Q: The site on the bacterial ribonuclease VapC mixes strands that offer backbone hydrogen bonds, hydrophobic side chains, and loops carrying charges. How does a small protein satisfy all three? The binder here is a 73-residue minibinder.

Target sequence: MNILVYAFREDCKDHEQYHTWLIDRLRGDEPVGYNGVIDSNFVRIVTQPKIFQPPSEPETAFTFLRDVRSAPVSTLVQEGPRHWEIFERLCLKAGARANLVPDAYIAALAMENGATLYTADRGFARFPGLRRQHPLEDI

Starting binder: SNGPFGLDPGPDSGLSPEERREVLLNIARQAAEKAAGDPALQQRYLDLIALVEASPASDVDAQFERYREIRRQ

Predicted starting complex, target first:
């Protein structure tokens, strides 16, 4: 589940801790990267009635994203010149197929930028060389 | 399954100094755009960008610290 989902939906486990973590990051001095693939997936999840009852309204979801993206440290991370080669390598070497392909795309964004991916999803351990950190766990 | 990125590519990031410099330029350019309503702050980011573009990539650690100093003020 996306970290932004946990920070947004009050009915998620540990919501208050994820919300506090996110606010602390956005008020800090280190840049926080955002991306349209991650954010569009956030909107898809929180508006899904099969996942959340009641589902969030799209307007509320986009207001949250706007607040996150407008923070001074928030920086758009997009595909650069090296992303496609990294993405292909991750898919071929880590065996990312079907539903795992979007995860490889996100991992390649992080790797191209030398970034840490903040995630609670242990599935990202499959990508060698990806720096990742669970927001609520010490290193 | 996704989350935000921590954009702090240190020496252990797997990136070359040139690649780290590219990341810093992306960060600083976006910070300058966001600072358009605060001309003094915007100028600090523009000055940083000019310095980074004029400097060898070997200076990138110092230039990341300059970015953080702007953020702290």
């Amino acid at each position: 589940m996306n970290i932004l989902v946990y920070a947004f939906r009050e009915d998620c486990k540990d919501h208050e801790q994820y919300h506090t973590w996110l606010i602390d990051r956005l008020r800090g001095d280190e840049p926080v990267g955002y991306n349209g693939v991650i954010d569009s997936n956030f909107v898809r999840i929180v508006t899904q009635p099969k996942i959340f009852q009641p589902p969030s309204e799209p307007e509320t979801a986009f207001t949250f994203l706007r607040d996150v993206r407008s923070a001074p440290v928030s920086t758009l991370v997009q595909e650069g010149p090296r992303h496609w080669e990294i993405f292909e390598r991750l898919c071929l070497k880590a065996g990312a197929r079907a539903n795992l392909v979007p995860d490889a795309y996100i991992a390649a964004l992080a790797m191209e930028n030398g970034a840490t991916l903040y995630t609670a999803d242990r599935g990202f351990a499959r990508f060698p060389g990806l720096r990742r950190q669970h927001p609520l766990e010490d290193i | 399954s996704n989350g935000p990125f921590g954009l702090d590519p240190g020496p252990d990031s797997g990136l070359s100094p040139e690649e780290r410099r590219e990341v810093l330029l992306n960060i600083a350019r976006q910070a300058a755009e966001k600072a358009a309503g605060d001309p003094a702050l915007q100028q600090r980011y523009l000055d940083l960008i000019a310095l980074v573009e004029a400097s060898p990539a070997s200076d990138v650690d110092a230039q990341f610290e300059r970015y953080r100093e702007i953020r702290r003020q």

A: The starting design lays a short strand against the target's strands, with loops and its first and third helices touching the surrounding surface. All structures and binding effects here are computed, not measured. Each trial makes replacements in the template, the best binder so far, and is compared with it.

Q: What does G3A/L7A do? Binder Gly3 shares a backbone hydrogen bond with target Tyr118, and Leu7, in a loop, touches target Pro31, Gly33, Thr75 and Val77.

A: Predicted affinity falls, so the template stays. Ala3 touches target Ile3 and Tyr118 but loses the hydrogen bond, while Ala7 keeps only target Pro31. Either loss could be responsible.

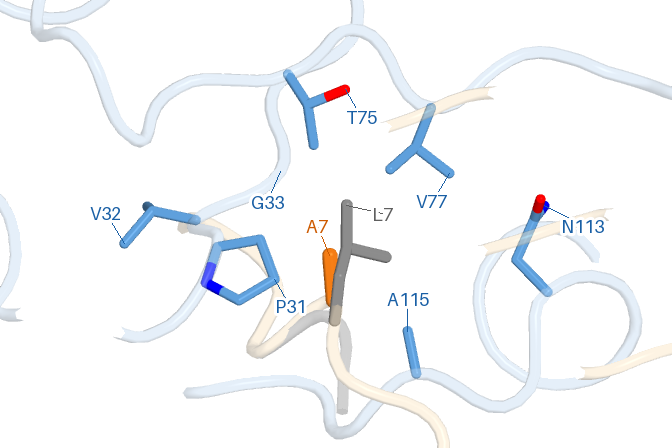
L7A near target Pro31, Thr75 and Val77, with the old side chain gray, the new one orange and target residues blue. Dashes in these pictures mark polar contacts in a single prediction; some don't hold up in repeat predictions, and the text doesn't count them.

Q: And P4Y/V23A? On the binder's strand, Pro4 lies against target Ile3, Trp21 and Tyr118; in its first helix, Val23 meets target Asn113.

A: This is predicted to weaken binding. Tyr4 reaches further, to target residues including Leu22 and Val68, but binder Asn2 and Gly3 lose backbone hydrogen bonds, and Ala23 has no lasting contact. The bulky ring may displace the neighboring backbone.

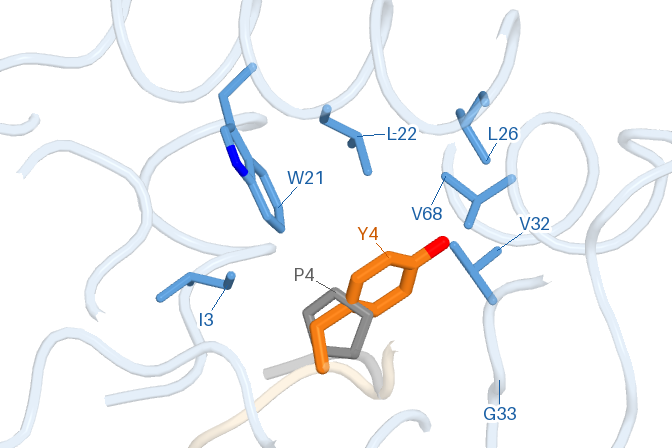
P4Y among target Ile3, Trp21, Leu22, Val32 and Val68.

Q: Binder Phe5, on the strand, sits among target Ile38, Val77, Ile106, Leu109, Ala110, Ala115 and Leu117. What happens with F5G/L7V, which also changes the leucine beside target Pro31?

A: Predicted binding is far weaker. Gly5 retains only the backbone hydrogen bond to target Gly33, and Val7 reaches only target Pro31. Removing the ring probably leaves a hydrophobic pocket empty, though the shorter Val7 may contribute.

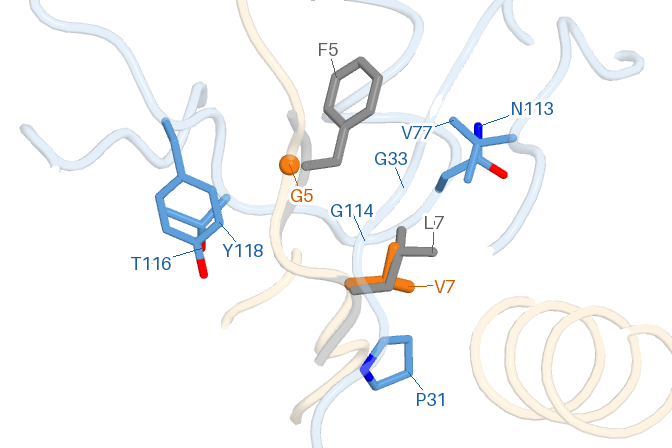
F5G/L7V beside target Pro31, Gly33 and Val77.

Q: How about P4L/R71I? Binder Pro4 rests by target Trp21, while Arg71, in the third helix, touches target Asp29 and Val73 and hydrogen-bonds to the backbone of target Gly28.

A: Predicted affinity rises, and this becomes the template. Leu4 contacts target Trp21 and Val32, keeping the backbone bond to target Tyr118. Ile71 trades its predecessor's hydrogen bond for contact with target Pro72. Better nonpolar fit at either position could explain the gain.

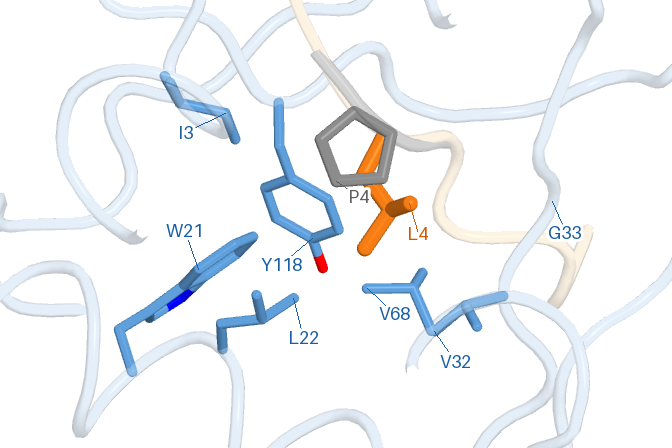
P4L near target Trp21, Val32 and Tyr118.

Q: What about F5I/S13F? Binder Phe5 occupies that pocket, and Ser13, in a loop, touches target Gly114.

A: Predicted affinity decreases sharply. Ile5 reaches only target Gly33, Ile38 and Leu109. Phe13 adds target Ala115 and Arg131, but binder Pro9 leaves target Gly114. A branched side chain seems unable to fill the pocket as the ring does, and the loop may be disturbed too.

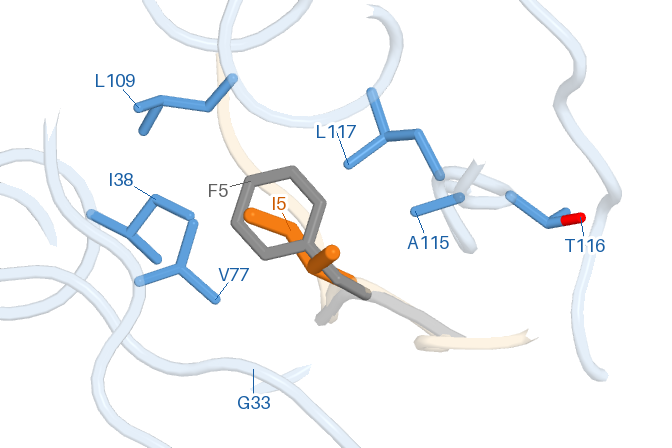
F5I among target Ile38, Val77, Leu109 and Leu117.

Q: N2D/D8Y changes loop residues on either side of the strand. Binder Asn2 now contacts target Asn2, Thr119 and Phe124, and Asp8 lies near target Glu30. What follows?

A: The pair is predicted to strengthen binding and is carried forward. Asp2 hydrogen-bonds to target Thr119 and the backbone of target Ile3, and binder Ser1 gains hydrogen bonds as well. Tyr8 only grazes the target, so any benefit there probably comes from removing repulsion between negative charges.

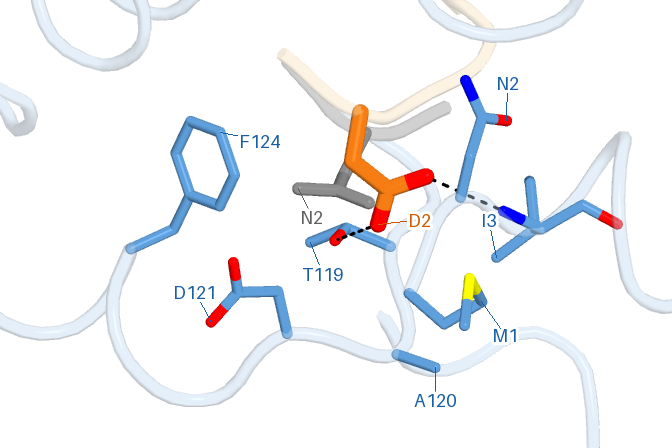
N2D beside target Asn2, Ile3, Thr119 and Phe124.

Q: And D2N/Q30T? Binder Asp2 holds those hydrogen bonds, while Gln30, in the first helix, touches target Thr75 and bonds to the backbone of target Leu76.

A: Predicted binding is weaker. Binder Asn2 bonds to target Ile3 through its backbone but lacks the aspartate's side-chain bonds, and Thr30 keeps only target Thr75. Both replacements give up side-chain hydrogen bonds, a plausible cause.

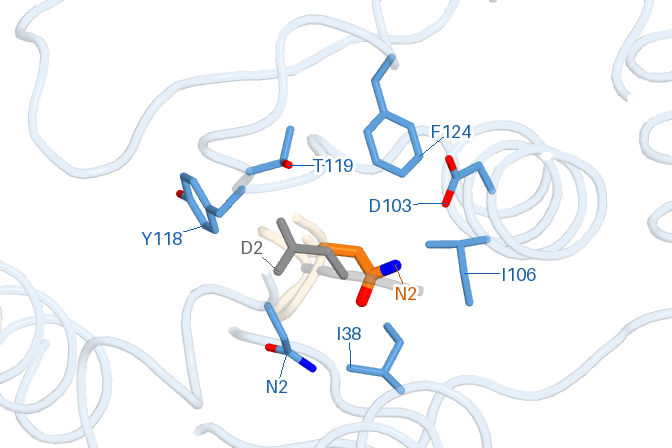
D2N near target Ile106, Thr119 and Phe124.

Q: What does E19Y/F64W do? Binder Glu19, in the first helix, forms a salt bridge with target Arg82; Phe64, in the third, just brushes target Pro31.

A: It is predicted to diminish binding. Tyr19 still touches the arginine but cannot pair with its charge. Trp64 settles against target Pro31, apparently without making up for that.

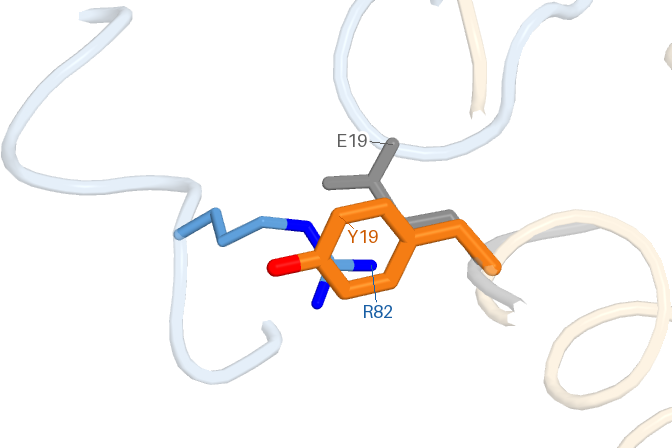
E19Y beside target Arg82.

Q: In the binder's third helix, Tyr67 touches target Pro31, and Ile71 touches target Asp29, Pro72 and Val73. How does Y67T/I71L fare?

A: Predicted affinity is about the same, and the template is retained. Thr67 has no persistent contact, but Leu71 extends to target Pro31 and binder Arg68 gains a salt bridge with target Asp29. These changes may cancel out.

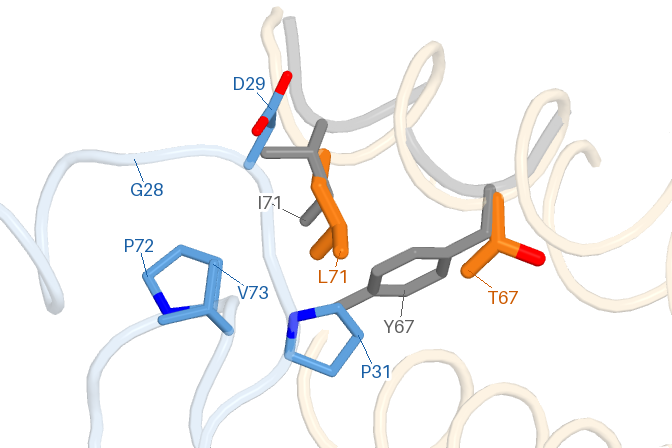
Y67T/I71L near target Asp29, Pro31, Pro72 and Val73.

Q: What about S13G/L15T? Both binder loop residues touch target Gly114, and Leu15 also meets target Asn113.

A: Predicted affinity falls. Gly13 hardly meets the target, Thr15 loses target Asn113, and binder Pro9 comes away from target Gly114. The smaller residues probably let this loop sit more loosely.

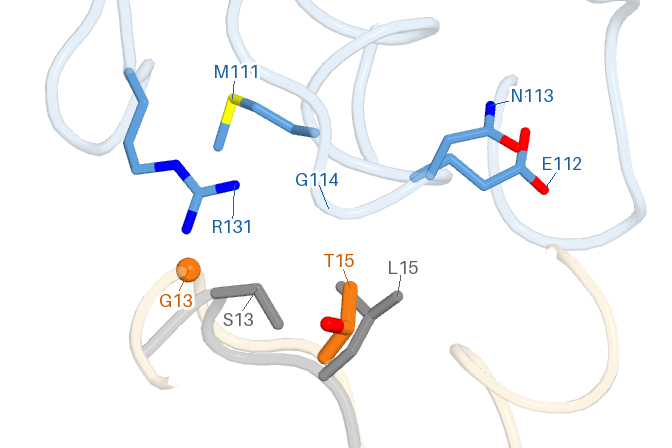
S13G/L15T near target Asn113, Gly114 and Arg131.

Q: And L7A/Y67W? Binder Leu7 now spans target Pro31, Val32, Gly33, Thr75 and Val77, while Tyr67 touches target Pro31.

A: Predicted binding is stronger, making this the new template. Ala7 retains only target Pro31, backbone bond included, while Trp67 covers target Glu30, Pro31 and Val73. The broader ring is the likelier source, since L7A was earlier part of a losing pair, but neither replacement appears alone.

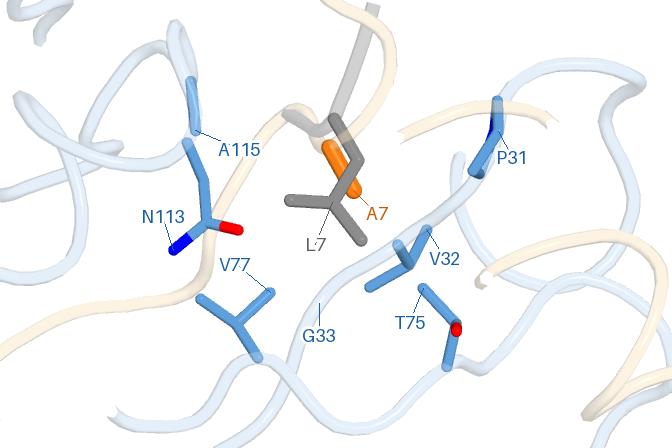
L7A beside target Pro31, Val32, Thr75 and Val77.

Q: Binder Tyr8 now rests on target Pro31, and Ser13 on target Gly114. What comes of Y8G/S13L?

A: Predicted affinity falls steeply. Gly8 loses the proline and forms a backbone bond to target Tyr118. Leu13 adds target Arg131, but binder Pro9 and Leu15 shed contacts. Extra flexibility at one position and bulk at the other may rearrange the loop.

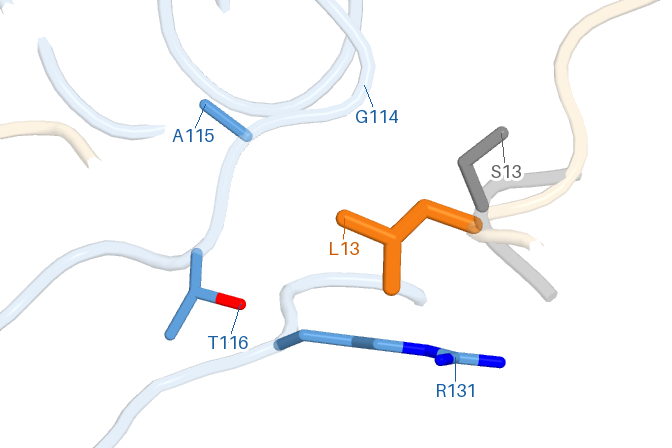
S13L near target Gly114 and Arg131.

Q: How does L15I/W67L compare? Binder Leu15 touches target Asn113 and Gly114, and Trp67 lies across target Glu30, Pro31 and Val73.

A: It is predicted to weaken binding greatly. Ile15 loses target Asn113, Leu67 only skims target Pro31, and binder Tyr8 and Ser13 lose contacts too. Both new residues are hydrophobic, which suggests that shape and reach matter here.

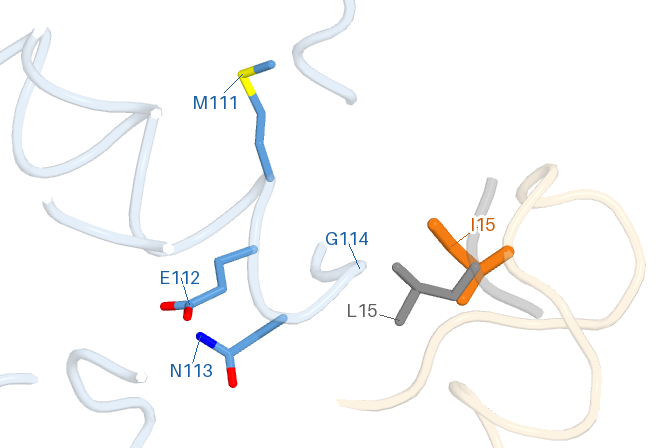
L15I beside target Asn113 and Gly114.

Q: And F5W/L15Y, changing the binder's pocket phenylalanine and its leucine next to target Asn113?

A: Predicted binding is much weaker. Trp5 loses the pocket contacts and the backbone bond to target Gly33. Tyr15 bonds to the backbone of target Met111 but loses target Asn113. Tryptophan is probably too large for the pocket.

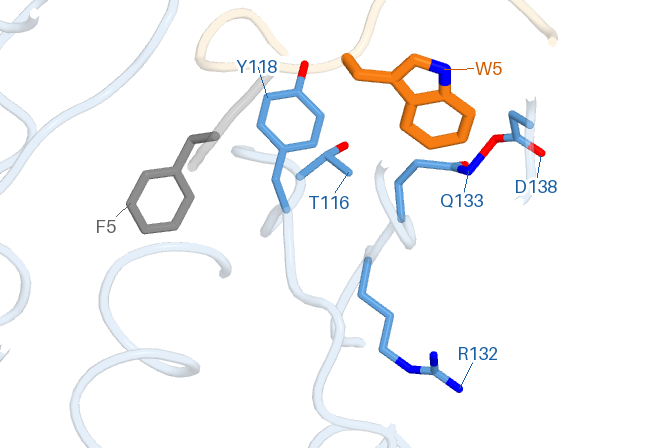
F5W, with the old binder overlaid on the new pose, near target Thr116 and Tyr118.

Q: What about L4R/R68K? Binder Leu4 now touches target Ile3, Leu4, Trp21, Val32 and Tyr34. Arg68, in the third helix, forms a salt bridge with target Asp29 and bonds to its backbone.

A: Predicted affinity is essentially unchanged, so the template stands. Arg4 keeps some nonpolar contacts and pairs with target Asp39, while Lys68 shifts the salt bridge to target Glu30. Arginine's long stem and new charge pairing may together substitute for leucine.

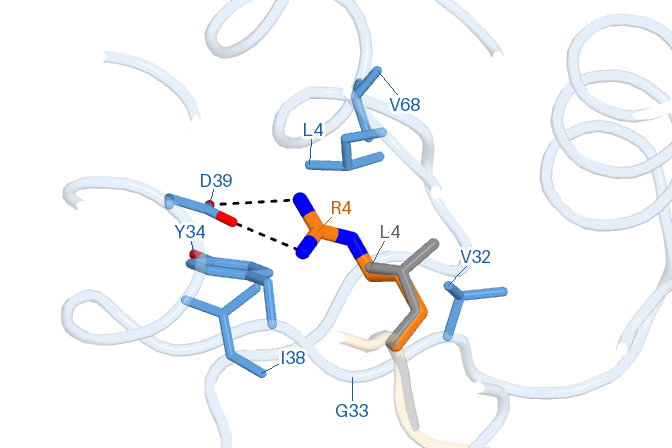
L4R among target Leu4, Val32, Tyr34 and Asp39.

Q: Binder Arg72, in the third helix, also pairs with target Asp29. What does F5Q/R72L do, replacing it along with the pocket ring?

A: Predicted affinity decreases greatly. Gln5 keeps the backbone bond but otherwise touches only target Ala110, and Leu72 cannot form the salt bridge. A polar amide probably suits this pocket poorly, and the lost charge may add to the cost.

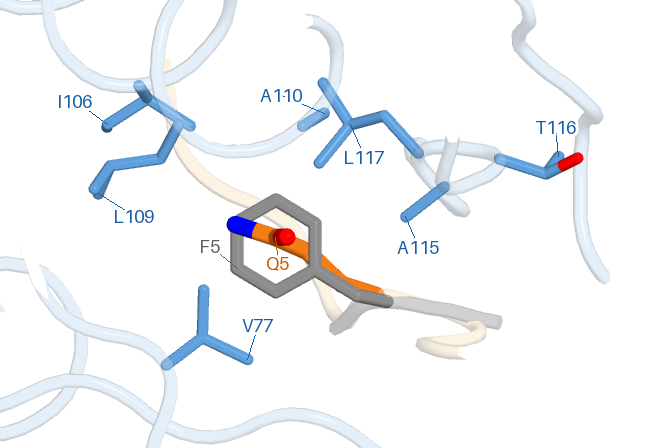
F5Q near target Ile106, Leu109, Ala110 and Leu117.

Q: W67Y/I71R restores starting residues where the binder's tryptophan and isoleucine cover target Pro31, Pro72 and Val73. What is the result?

A: The pair is predicted to diminish binding. Tyr67 reaches only target Pro31, Arg71 keeps the isoleucine's partners, and binder Arg68 loses its bond to the backbone of target Asp29. This fits a preference for broad nonpolar cover, without separating the two positions.

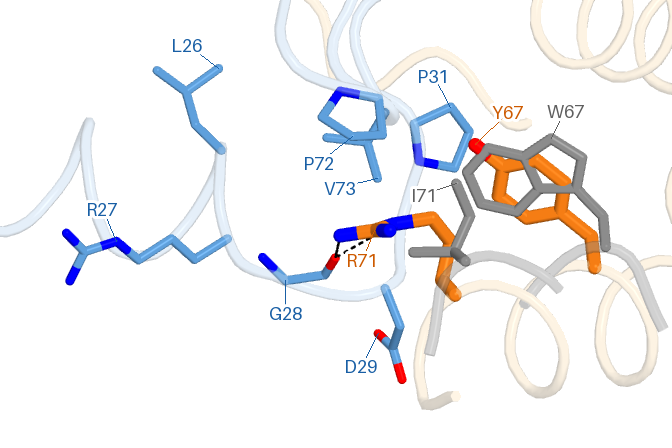
W67Y/I71R beside target Asp29, Pro31, Pro72 and Val73.

Q: And V23D/Q30E? Binder Val23 touches target Asn113, and Gln30 hydrogen-bonds to target Thr75 and Leu76.

A: Predicted binding is far weaker. Asp23 scarcely reaches target Asn113, yet Glu30 keeps the hydrogen bonds and adds target Tyr34. The contacts do not explain so large a drop; the cost of partly burying new negative charges is one possibility.

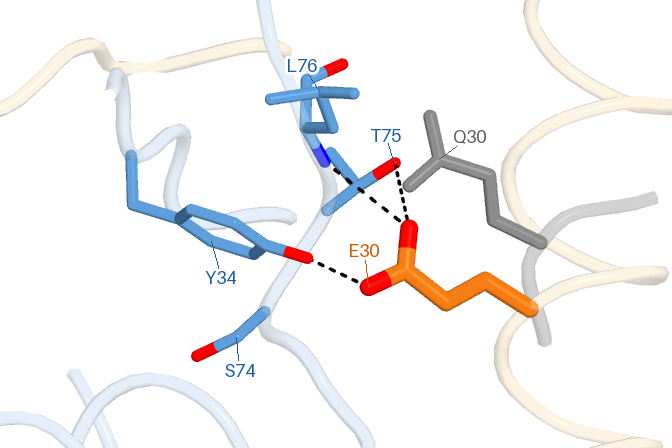
Q30E near target Tyr34, Thr75 and Leu76.

Q: What happens with E19S/R68S? Binder Glu19 now makes only glancing contact with target Arg82, while Arg68 pairs with target Asp29.

A: Predicted affinity decreases. Ser19 has no stable contact, and Ser68 keeps the bond to the backbone of target Asp29 but loses the salt bridge. Reduced charge attraction is the likely reason.

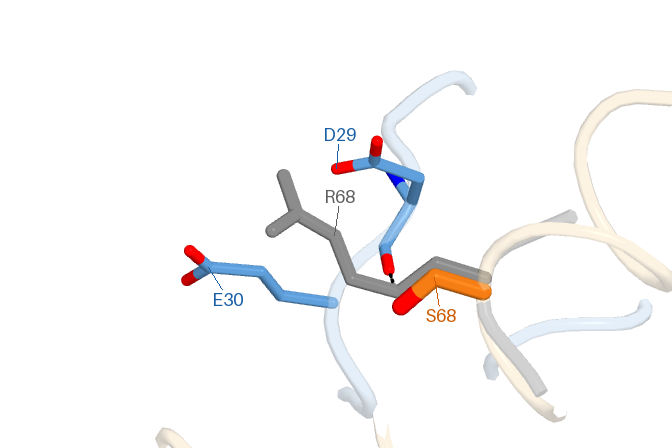
R68S beside target Asp29 and Glu30.

Q: Which design is best overall?

A: The template that combines P4L/R71I, N2D/D8Y and L7A/Y67W. Its predicted binding is far stronger than the starting design's, and its interface is modelled with confidence.

Final binder: SDGLFGAYPGPDSGLSPEERREVLLNIARQAAEKAAGDPALQQRYLDLIALVEASPASDVDAQFERWREIIRQ

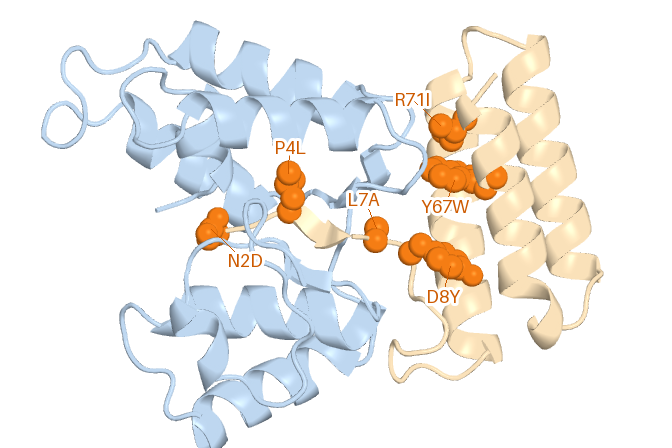
The whole final complex, with the target pale blue, the binder pale orange and side chains that differ from the start as orange spheres.

Q: So what does this target want from a binder?

A: The predictions favor a short strand whose backbone bonds to target Gly33, Thr116 and Tyr118, with binder Phe5 filling the hydrophobic pocket. Beside it, binder position 4 suits leucine and appears to tolerate arginine. They also favor a hydrogen-bonding aspartate at binder position 2 and an uncharged tyrosine at 8, near target Glu30, while alanine can suffice at 7.

On the binder's third helix, the favored arrangement has Trp67 and Ile71 covering the patch around target Pro31 and Val73, with binder Arg68 and Arg72 facing target Asp29. Binder Ser13, Leu15, Glu19, Val23 and Gln30 look worth keeping.

Because the replacements come in pairs, these individual preferences are inferences. With that limit, the predictions argue against a smaller, larger or polar substitute for binder Phe5, glycine at 8 or 13, bulk at 13, new negative charges at 23 and 30, and giving up salt bridges without replacing them.